# Editing a nanobody against a Clostridiaceae DUF1934 protein

The target is a DUF1934 domain-containing protein from Clostridiaceae.

Target sequence: MSTLKAKKIIDTIDKGIELNPTTIEFKHTEKLIVDGAFEEVETIKALKVLIYLEDSSNKIVIDSKTQGTSYSTDKYKMIANKDADIEINPKEAIEFKCLEGHMKVTATYPIQIENTICGYMCDLERVD

Starting nanobody, numbered sequentially along the chain: EVQLLESGGGEVQPGGSLRLSCAASGFTFSSYYMSWYRQAPGKQREWVSTILDDGIPFYAESVKGRFTISRDNAKNTLYLQMSSLRAEDTAVYYCARNPPGTVYSKYNGRNVWGQGTLVTVKP

In silico complex, binder last:
Amino acid sequence: MSTLKAKKIIDTIDKGIELNPTTIEFKHTEKLIVDGAFEEVETIKALKVLIYLEDSSNKIVIDSKTQGTSYSTDKYKMIANKDADIEINPKEAIEFKCLEGHMKVTATYPIQIENTICGYMCDLERVD
Amino acid sequence: EVQLLESGGGEVQPGGSLRLSCAASGFTFSSYYMSWYRQAPGKQREWVSTILDDGIPFYAESVKGRFTISRDNAKNTLYLQMSSLRAEDTAVYYCARNPPGTVYSKYNGRNVWGQGTLVTVKP
């Protein structure tokens, strides 16, 4: 059962997602025992999330003598609600397509209050 | 108690159409992904279609372009409009409530199931 503080955070995350939701779709594979043998079972997941570009002053380090370029990196973040149940350390990387591009989840952080998972925050990398 | 009640099955000729309905009760229908599955005699139950809580549909390749899933959240009802029916579509059709975040899983033991409605496409 959620505490009052945890419930407030859960509601805040849900409200944030509803302001600008994105539906992502990805594959998840489980190993299950079927008829006494391991089988890999494919599951398709779809989650409503908030994707945003982290507002940062991109630090460009330019060595005018030895290097021709430094590039800002796009640093996309994703927030999902408590029901997303995103695996923290998946054996297969989570990848999906959205309007911002083809994305890969590089890190997942559960948002917890007093042992209650309130949601998930993920680092995203655009891949091409 | 969660209940899913299918209706609308029957006999049709090849190329015909049917509309299946699933009345849901005992849970907040608008918060769940909902699916149709089917099971032909002697075969395993197979996924047909899923609709997300916001209406985004997904289809098995075998039915894409012929079947349309829809929902009416105000009436707590899931629908499957079937067109261009073929003999291969003969099966018991099941309404299902999906686990959170899941479009489909090959091993679907975590779904909540209805009792099924029979669709027969005569050869």

All structures here are computed models, and the outcomes drawn from them are predictions rather than measurements.

1. G101A and Y104F alter the binder's CDR3 loop. G101 forms a backbone hydrogen bond with target A46, while Y104 forms one with target I44 and rests against it. Do these edits affect binding at all? Prediction: Yes, they weaken it greatly. The variant has no reliable modeled placement, so the cause is unclear. The starting design remains the current lead.

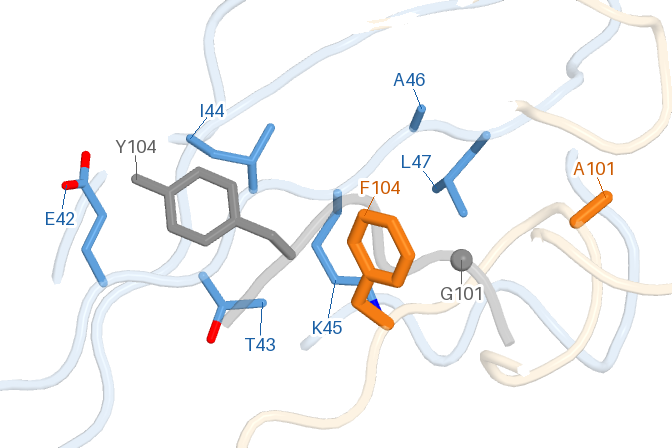
Y104F and G101A overlaid on the earlier pose near target I44 and A46, with old side chains gray, new ones orange and target residues blue. In every panel, a dashed line is a polar contact in that particular model; some don't hold up in repeat predictions, and the text doesn't count them.

2. L52Q, I56W and R110S replace binder residues that touch target A46, touch target T23 and form a salt bridge with target E30, respectively. How does this variant compare with the current lead? Prediction: It probably falls far short. No dependable complex emerges. Lost nonpolar contact, added bulk or the missing charge pair could each contribute.

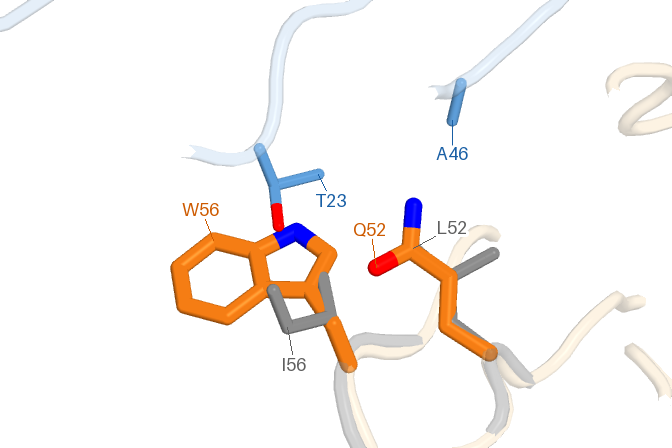
I56W and L52Q overlaid on the earlier pose beside target T23 and A46.

3. Binder F58 lies against target E25 and A46, and binder S105 touches and hydrogen-bonds to target T43. With F58Y and S105T, which way does binding move? Prediction: Neither way, appreciably. T105 preserves serine's contacts, and Y58 adds a hydrogen bond to target E25. That gain may be offset as position 58 leaves target A46 and binder I56 leaves target T23. Neither edit is kept.

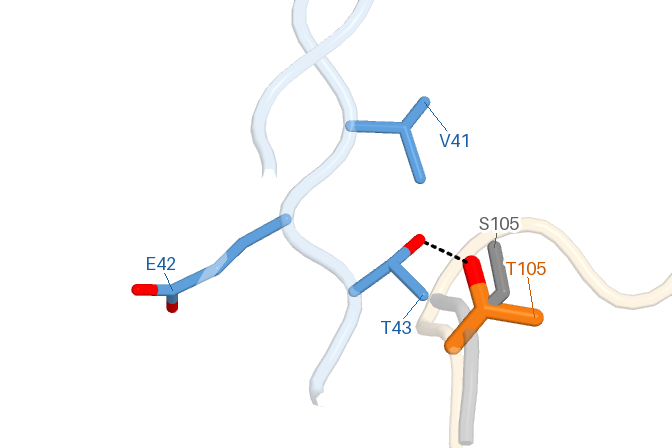
S105T beside target V41, E42 and T43.

4. Y104K and Y107M remove two binder rings, the first resting on target I44 and the second on target L32 and V41. Do they strengthen the binder's hold? Prediction: No, binding gets weaker. The bound arrangement is uncertain, but flexible chains may cover these hydrophobic residues less well than rings do.

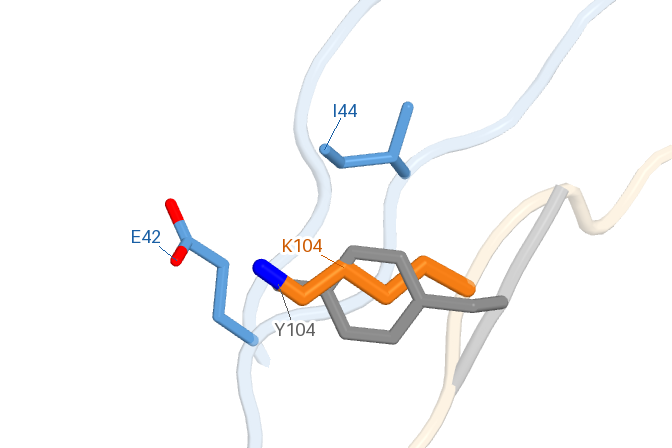
Y104K beside target E42 and I44.

5. V103L enlarges a binder residue that pairs with the backbone of target I44 and touches target I44, K45 and A46. Does this variant have higher affinity than the current lead? Prediction: No, it is comparable. Leucine retains the backbone bond and most of the packing, which may be enough. Its contact with target K45 goes, as does binder I56's with target T23, while binder S105 gains a bond to the backbone of target E42. Valine stays.

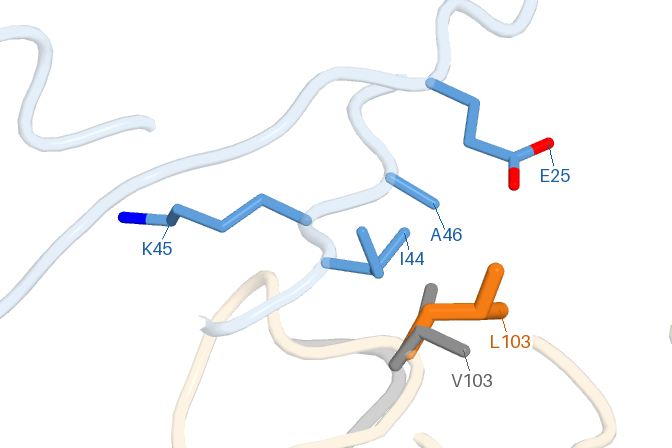
V103L among target E25, I44, K45 and A46.

6. F58E replaces the binder ring against target E25 and A46, and P100N replaces a proline that only grazes target K45 and D83. Would they compromise the hold? Prediction: Yes, probably severely. The model finds no convincing fit. Glutamate may repel target E25, and losing proline may loosen CDR3, but the effects cannot be separated.

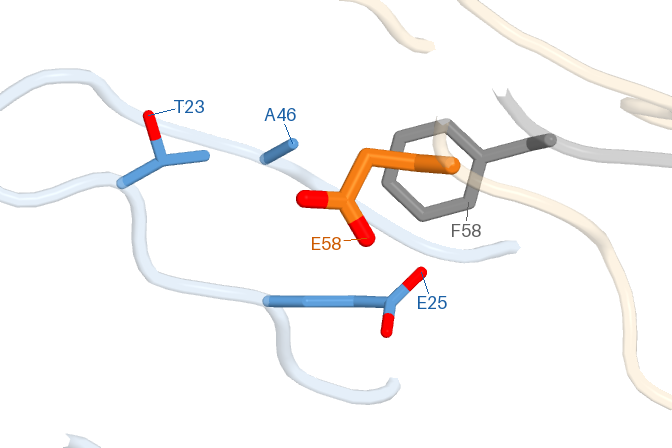
F58E near target T23, E25 and A46.

7. Y33M changes a binder CDR1 tyrosine that sits against target A46 and hydrogen-bonds to its backbone. Does this single edit make any difference? Prediction: Yes, binding weakens sharply. The new contacts cannot be placed with confidence. Methionine has neither ring nor hydroxyl, suggesting that one or both help anchor the binder.

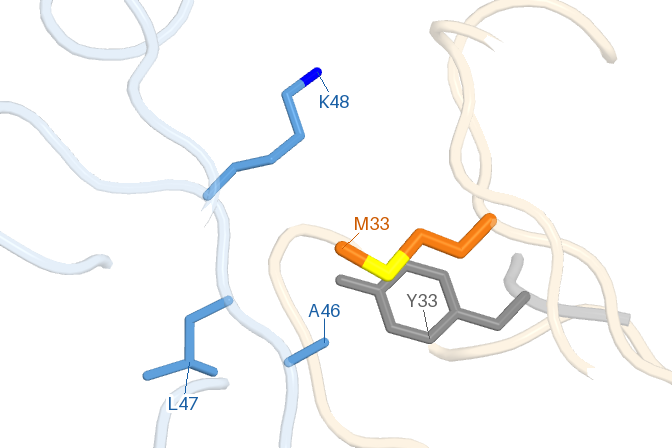
Y33M near target A46, L47 and K48.

8. D54W changes a binder CDR2 residue with no consistent target contact, and K106H changes one that pairs with the backbone of target E42. How does this variant measure up? Prediction: It probably outperforms the current lead by far. W54 hydrogen-bonds to target T23 and lies against target T23, L47 and K48. H106 keeps the backbone bond and adds packing against target E42, while binder I56 leaves target T23. Tryptophan's broad ring plausibly supplies much of the gain, though neither edit is tested alone. Both carry forward.

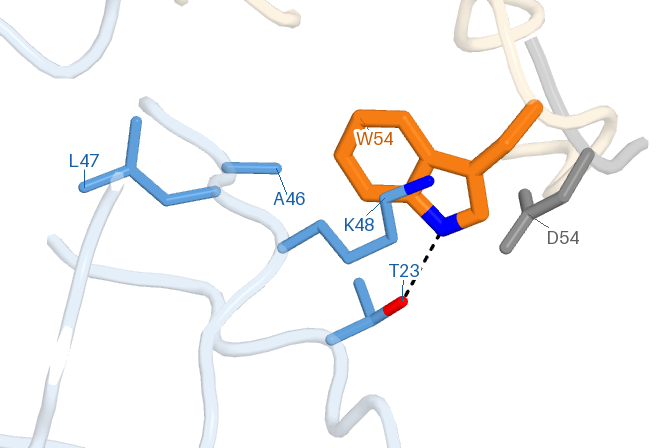
D54W beside target T23, A46, L47 and K48.

9. P100G removes a binder proline that merely brushes target K45. In which direction does binding shift, if any? Prediction: Steeply downward. Glycine makes the same faint contact, but binder H106 loses both its backbone bond and its packing with target E42. Proline's rigidity probably shapes CDR3, supporting contacts several residues away.

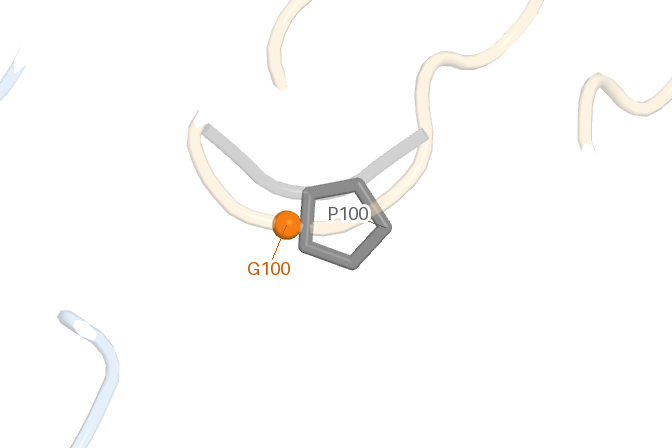
P100G, with no target residue close enough to be drawn.

10. G101Q adds a side chain where the binder has only a backbone hydrogen bond with target A46. Does it tighten the hold? Prediction: Yes, binding strengthens. Q101 keeps that bond, touches target L47 and A84, and hydrogen-bonds to the backbone of target D83. Binder I56 also regains target T23. The amide side chain likely helps by reaching a surface that glycine cannot, and it joins the current lead.

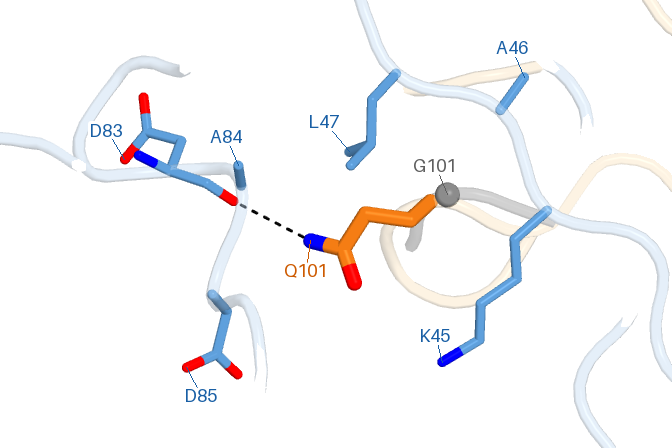
G101Q near target A46, L47, D83 and A84.

11. W54M, I56M and Y104F change the binder tryptophan on target T23, L47 and K48, the isoleucine on target T23 and the tyrosine on target I44. Is affinity enhanced? Prediction: No, it is greatly diminished. M56 and F104 preserve their positions' contacts, but M54 only skims target T23 and K48, and binder V103 loses target K45. Losing tryptophan is the likeliest cause, although it is not isolated.

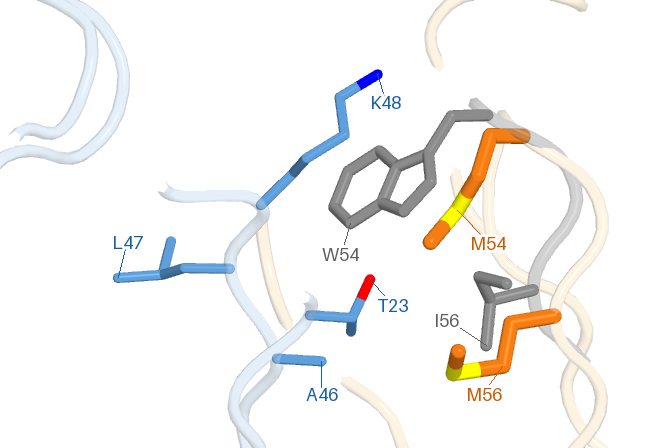
W54M and I56M near target T23, A46, L47 and K48.

12. Binder S105 hydrogen-bonds to target T43, Y107 covers target L32 and V41, and R110 pairs with target E30. Would S105F, Y107L and R110Y undermine binding? Prediction: Yes, probably by a wide margin. There is no trustworthy bound structure to inspect. Losing a small hydroxyl side chain, a ring and a salt bridge together may leave this end of CDR3 poorly attached.

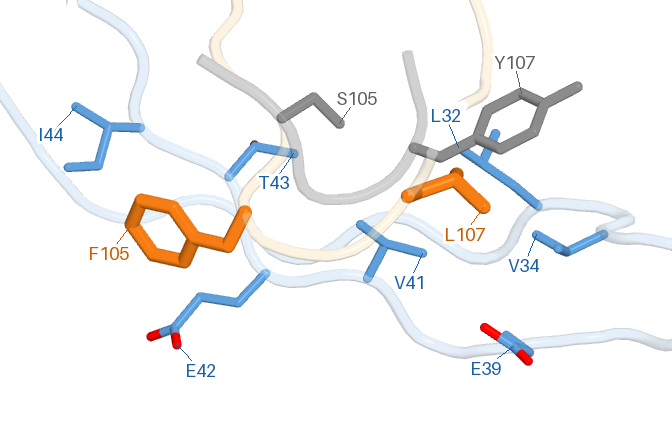
S105F and Y107L near target L32, V34, V41 and T43.

13. Y33W puts a larger ring where the binder's tyrosine touches target A46 and bonds to its backbone. Does binding change at all? Prediction: Yes, it weakens. W33 still touches target A46 but lacks the hydrogen bond, and binder L52 loses its contact there. Aromatic bulk alone seems insufficient.

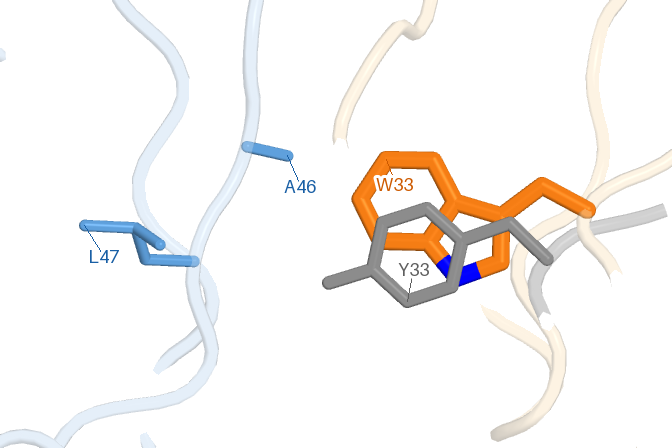
Y33W beside target A46 and L47.

14. Binder F58 now rests on target E25, Q101 engages target A46, L47, D83 and A84, and N108 has no lasting target contact. How do F58Y, Q101N and N108D fare against the current lead? Prediction: They probably outperform it. Y58 adds a hydrogen bond to target E25. N101 trades packing on target A84 for a bond to its backbone and keeps the other contacts. D108 remains unengaged. The new bonds may outweigh the packing lost by binder I56 on target T23 and binder H106 on target E42. All three edits carry forward, with none individually credited.

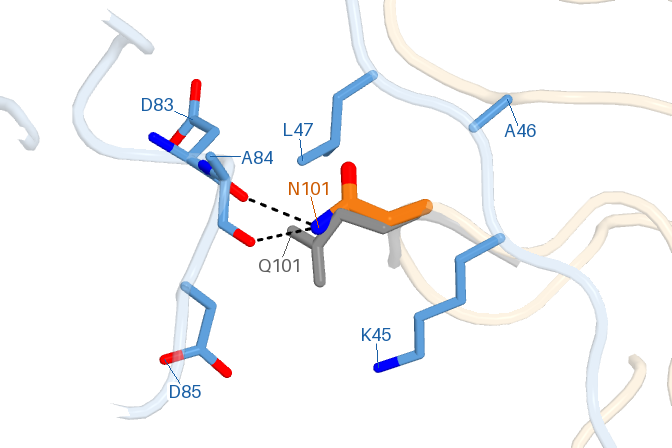
Q101N near target A46, L47, D83 and A84.

15. Binder W54 covers target T23, L47 and K48, H106 pairs with target E42's backbone, and Y107 meets target L32 and V41. Which way do W54D, H106R and Y107G take binding? Prediction: Far downward. All three new residues make only glancing contact. Binder Y33 loses packing on target A46, and target K45 loses binder V103 while the like-charged binder R110 comes close. Removing two large rings probably unsettles the wider interface.

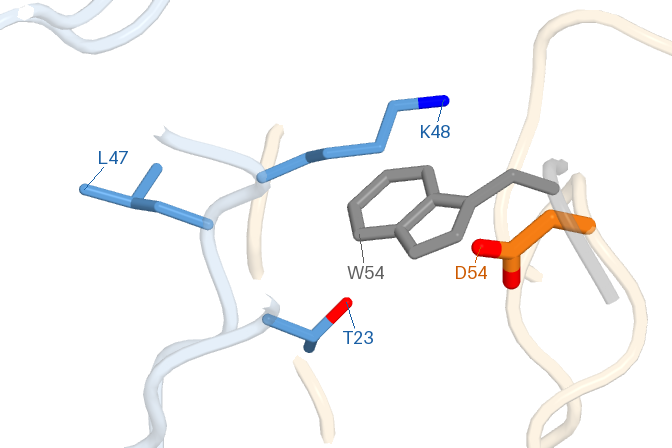
W54D beside target T23, L47 and K48.

16. W54D, Y58F and P100I replace that same binder tryptophan, the tyrosine bonded to target E25 and a proline without stable target contact. Do they strengthen the hold? Prediction: No, it weakens. D54 forms a salt bridge with target K48, F58 touches target E25 without a hydrogen bond, and I100 grazes target D83. The new charge pair apparently cannot make up for what is removed.

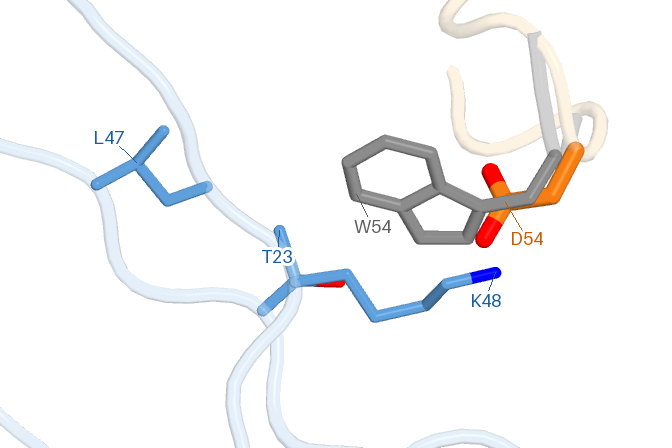
W54D with target T23, L47 and K48.

17. Y33H, Y58R and Y104W replace binder tyrosines that hydrogen-bond with target A46, E25 and I44, respectively, the first two also packing against their partners. Does affinity exceed the current lead's? Prediction: No, it is diminished. H33 and W104 keep their bonds, R58 forms a salt bridge with target E25, and binder W54 gains contact with target A46. Positions 33 and 58 both lose their packing, which may explain the decline.

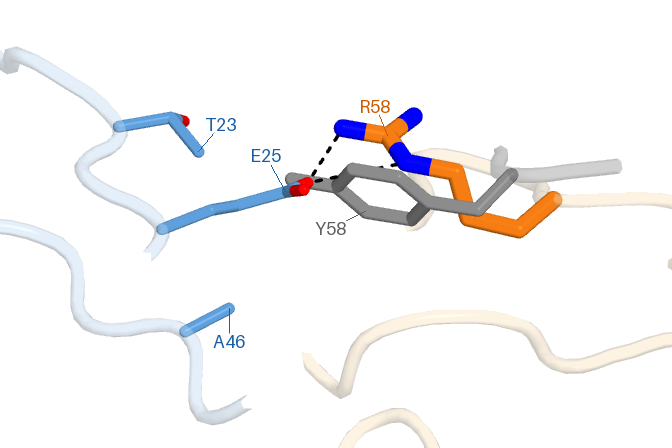
Y58R near target T23, E25 and A46.

Variant 14 is the best overall, carrying D54W, F58Y, G101N, K106H and N108D relative to the start. Its interface is modeled with confidence, and its predicted binding is far better than the starting design's.

Final sequence: EVQLLESGGGEVQPGGSLRLSCAASGFTFSSYYMSWYRQAPGKQREWVSTILDWGIPYYAESVKGRFTISRDNAKNTLYLQMSSLRAEDTAVYYCARNPPNTVYSHYDGRNVWGQGTLVTVKP

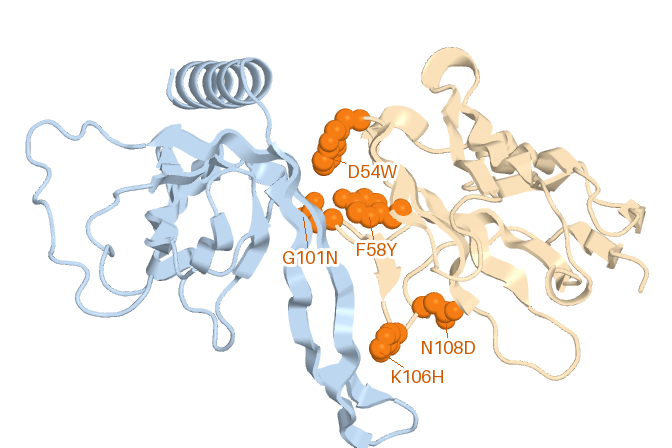
The final complex, with the target pale blue, the binder pale orange and side chains that differ from the start as orange spheres.

The predictions favor a binder whose CDR3 backbone pairs with the target strand at E42, I44 and A46, apparently supported by the rigid binder P100. Around it, they favor tryptophan at binder position 54 against target T23, L47 and K48, and an amide at 101 reaching the target backbone around D83. Tyrosine supplies both packing and a hydrogen bond at binder positions 33 and 58, though its benefit at 58 is less certain.

The favored design also keeps a branched hydrophobic residue at binder position 103, a small hydroxyl side chain at 105, a ring at 107 and arginine at 110, although the last three are only tested alongside other edits. The predictions discourage glycine at 100, replacing binder Y33 or W54, and giving up aromatic packing for a salt bridge.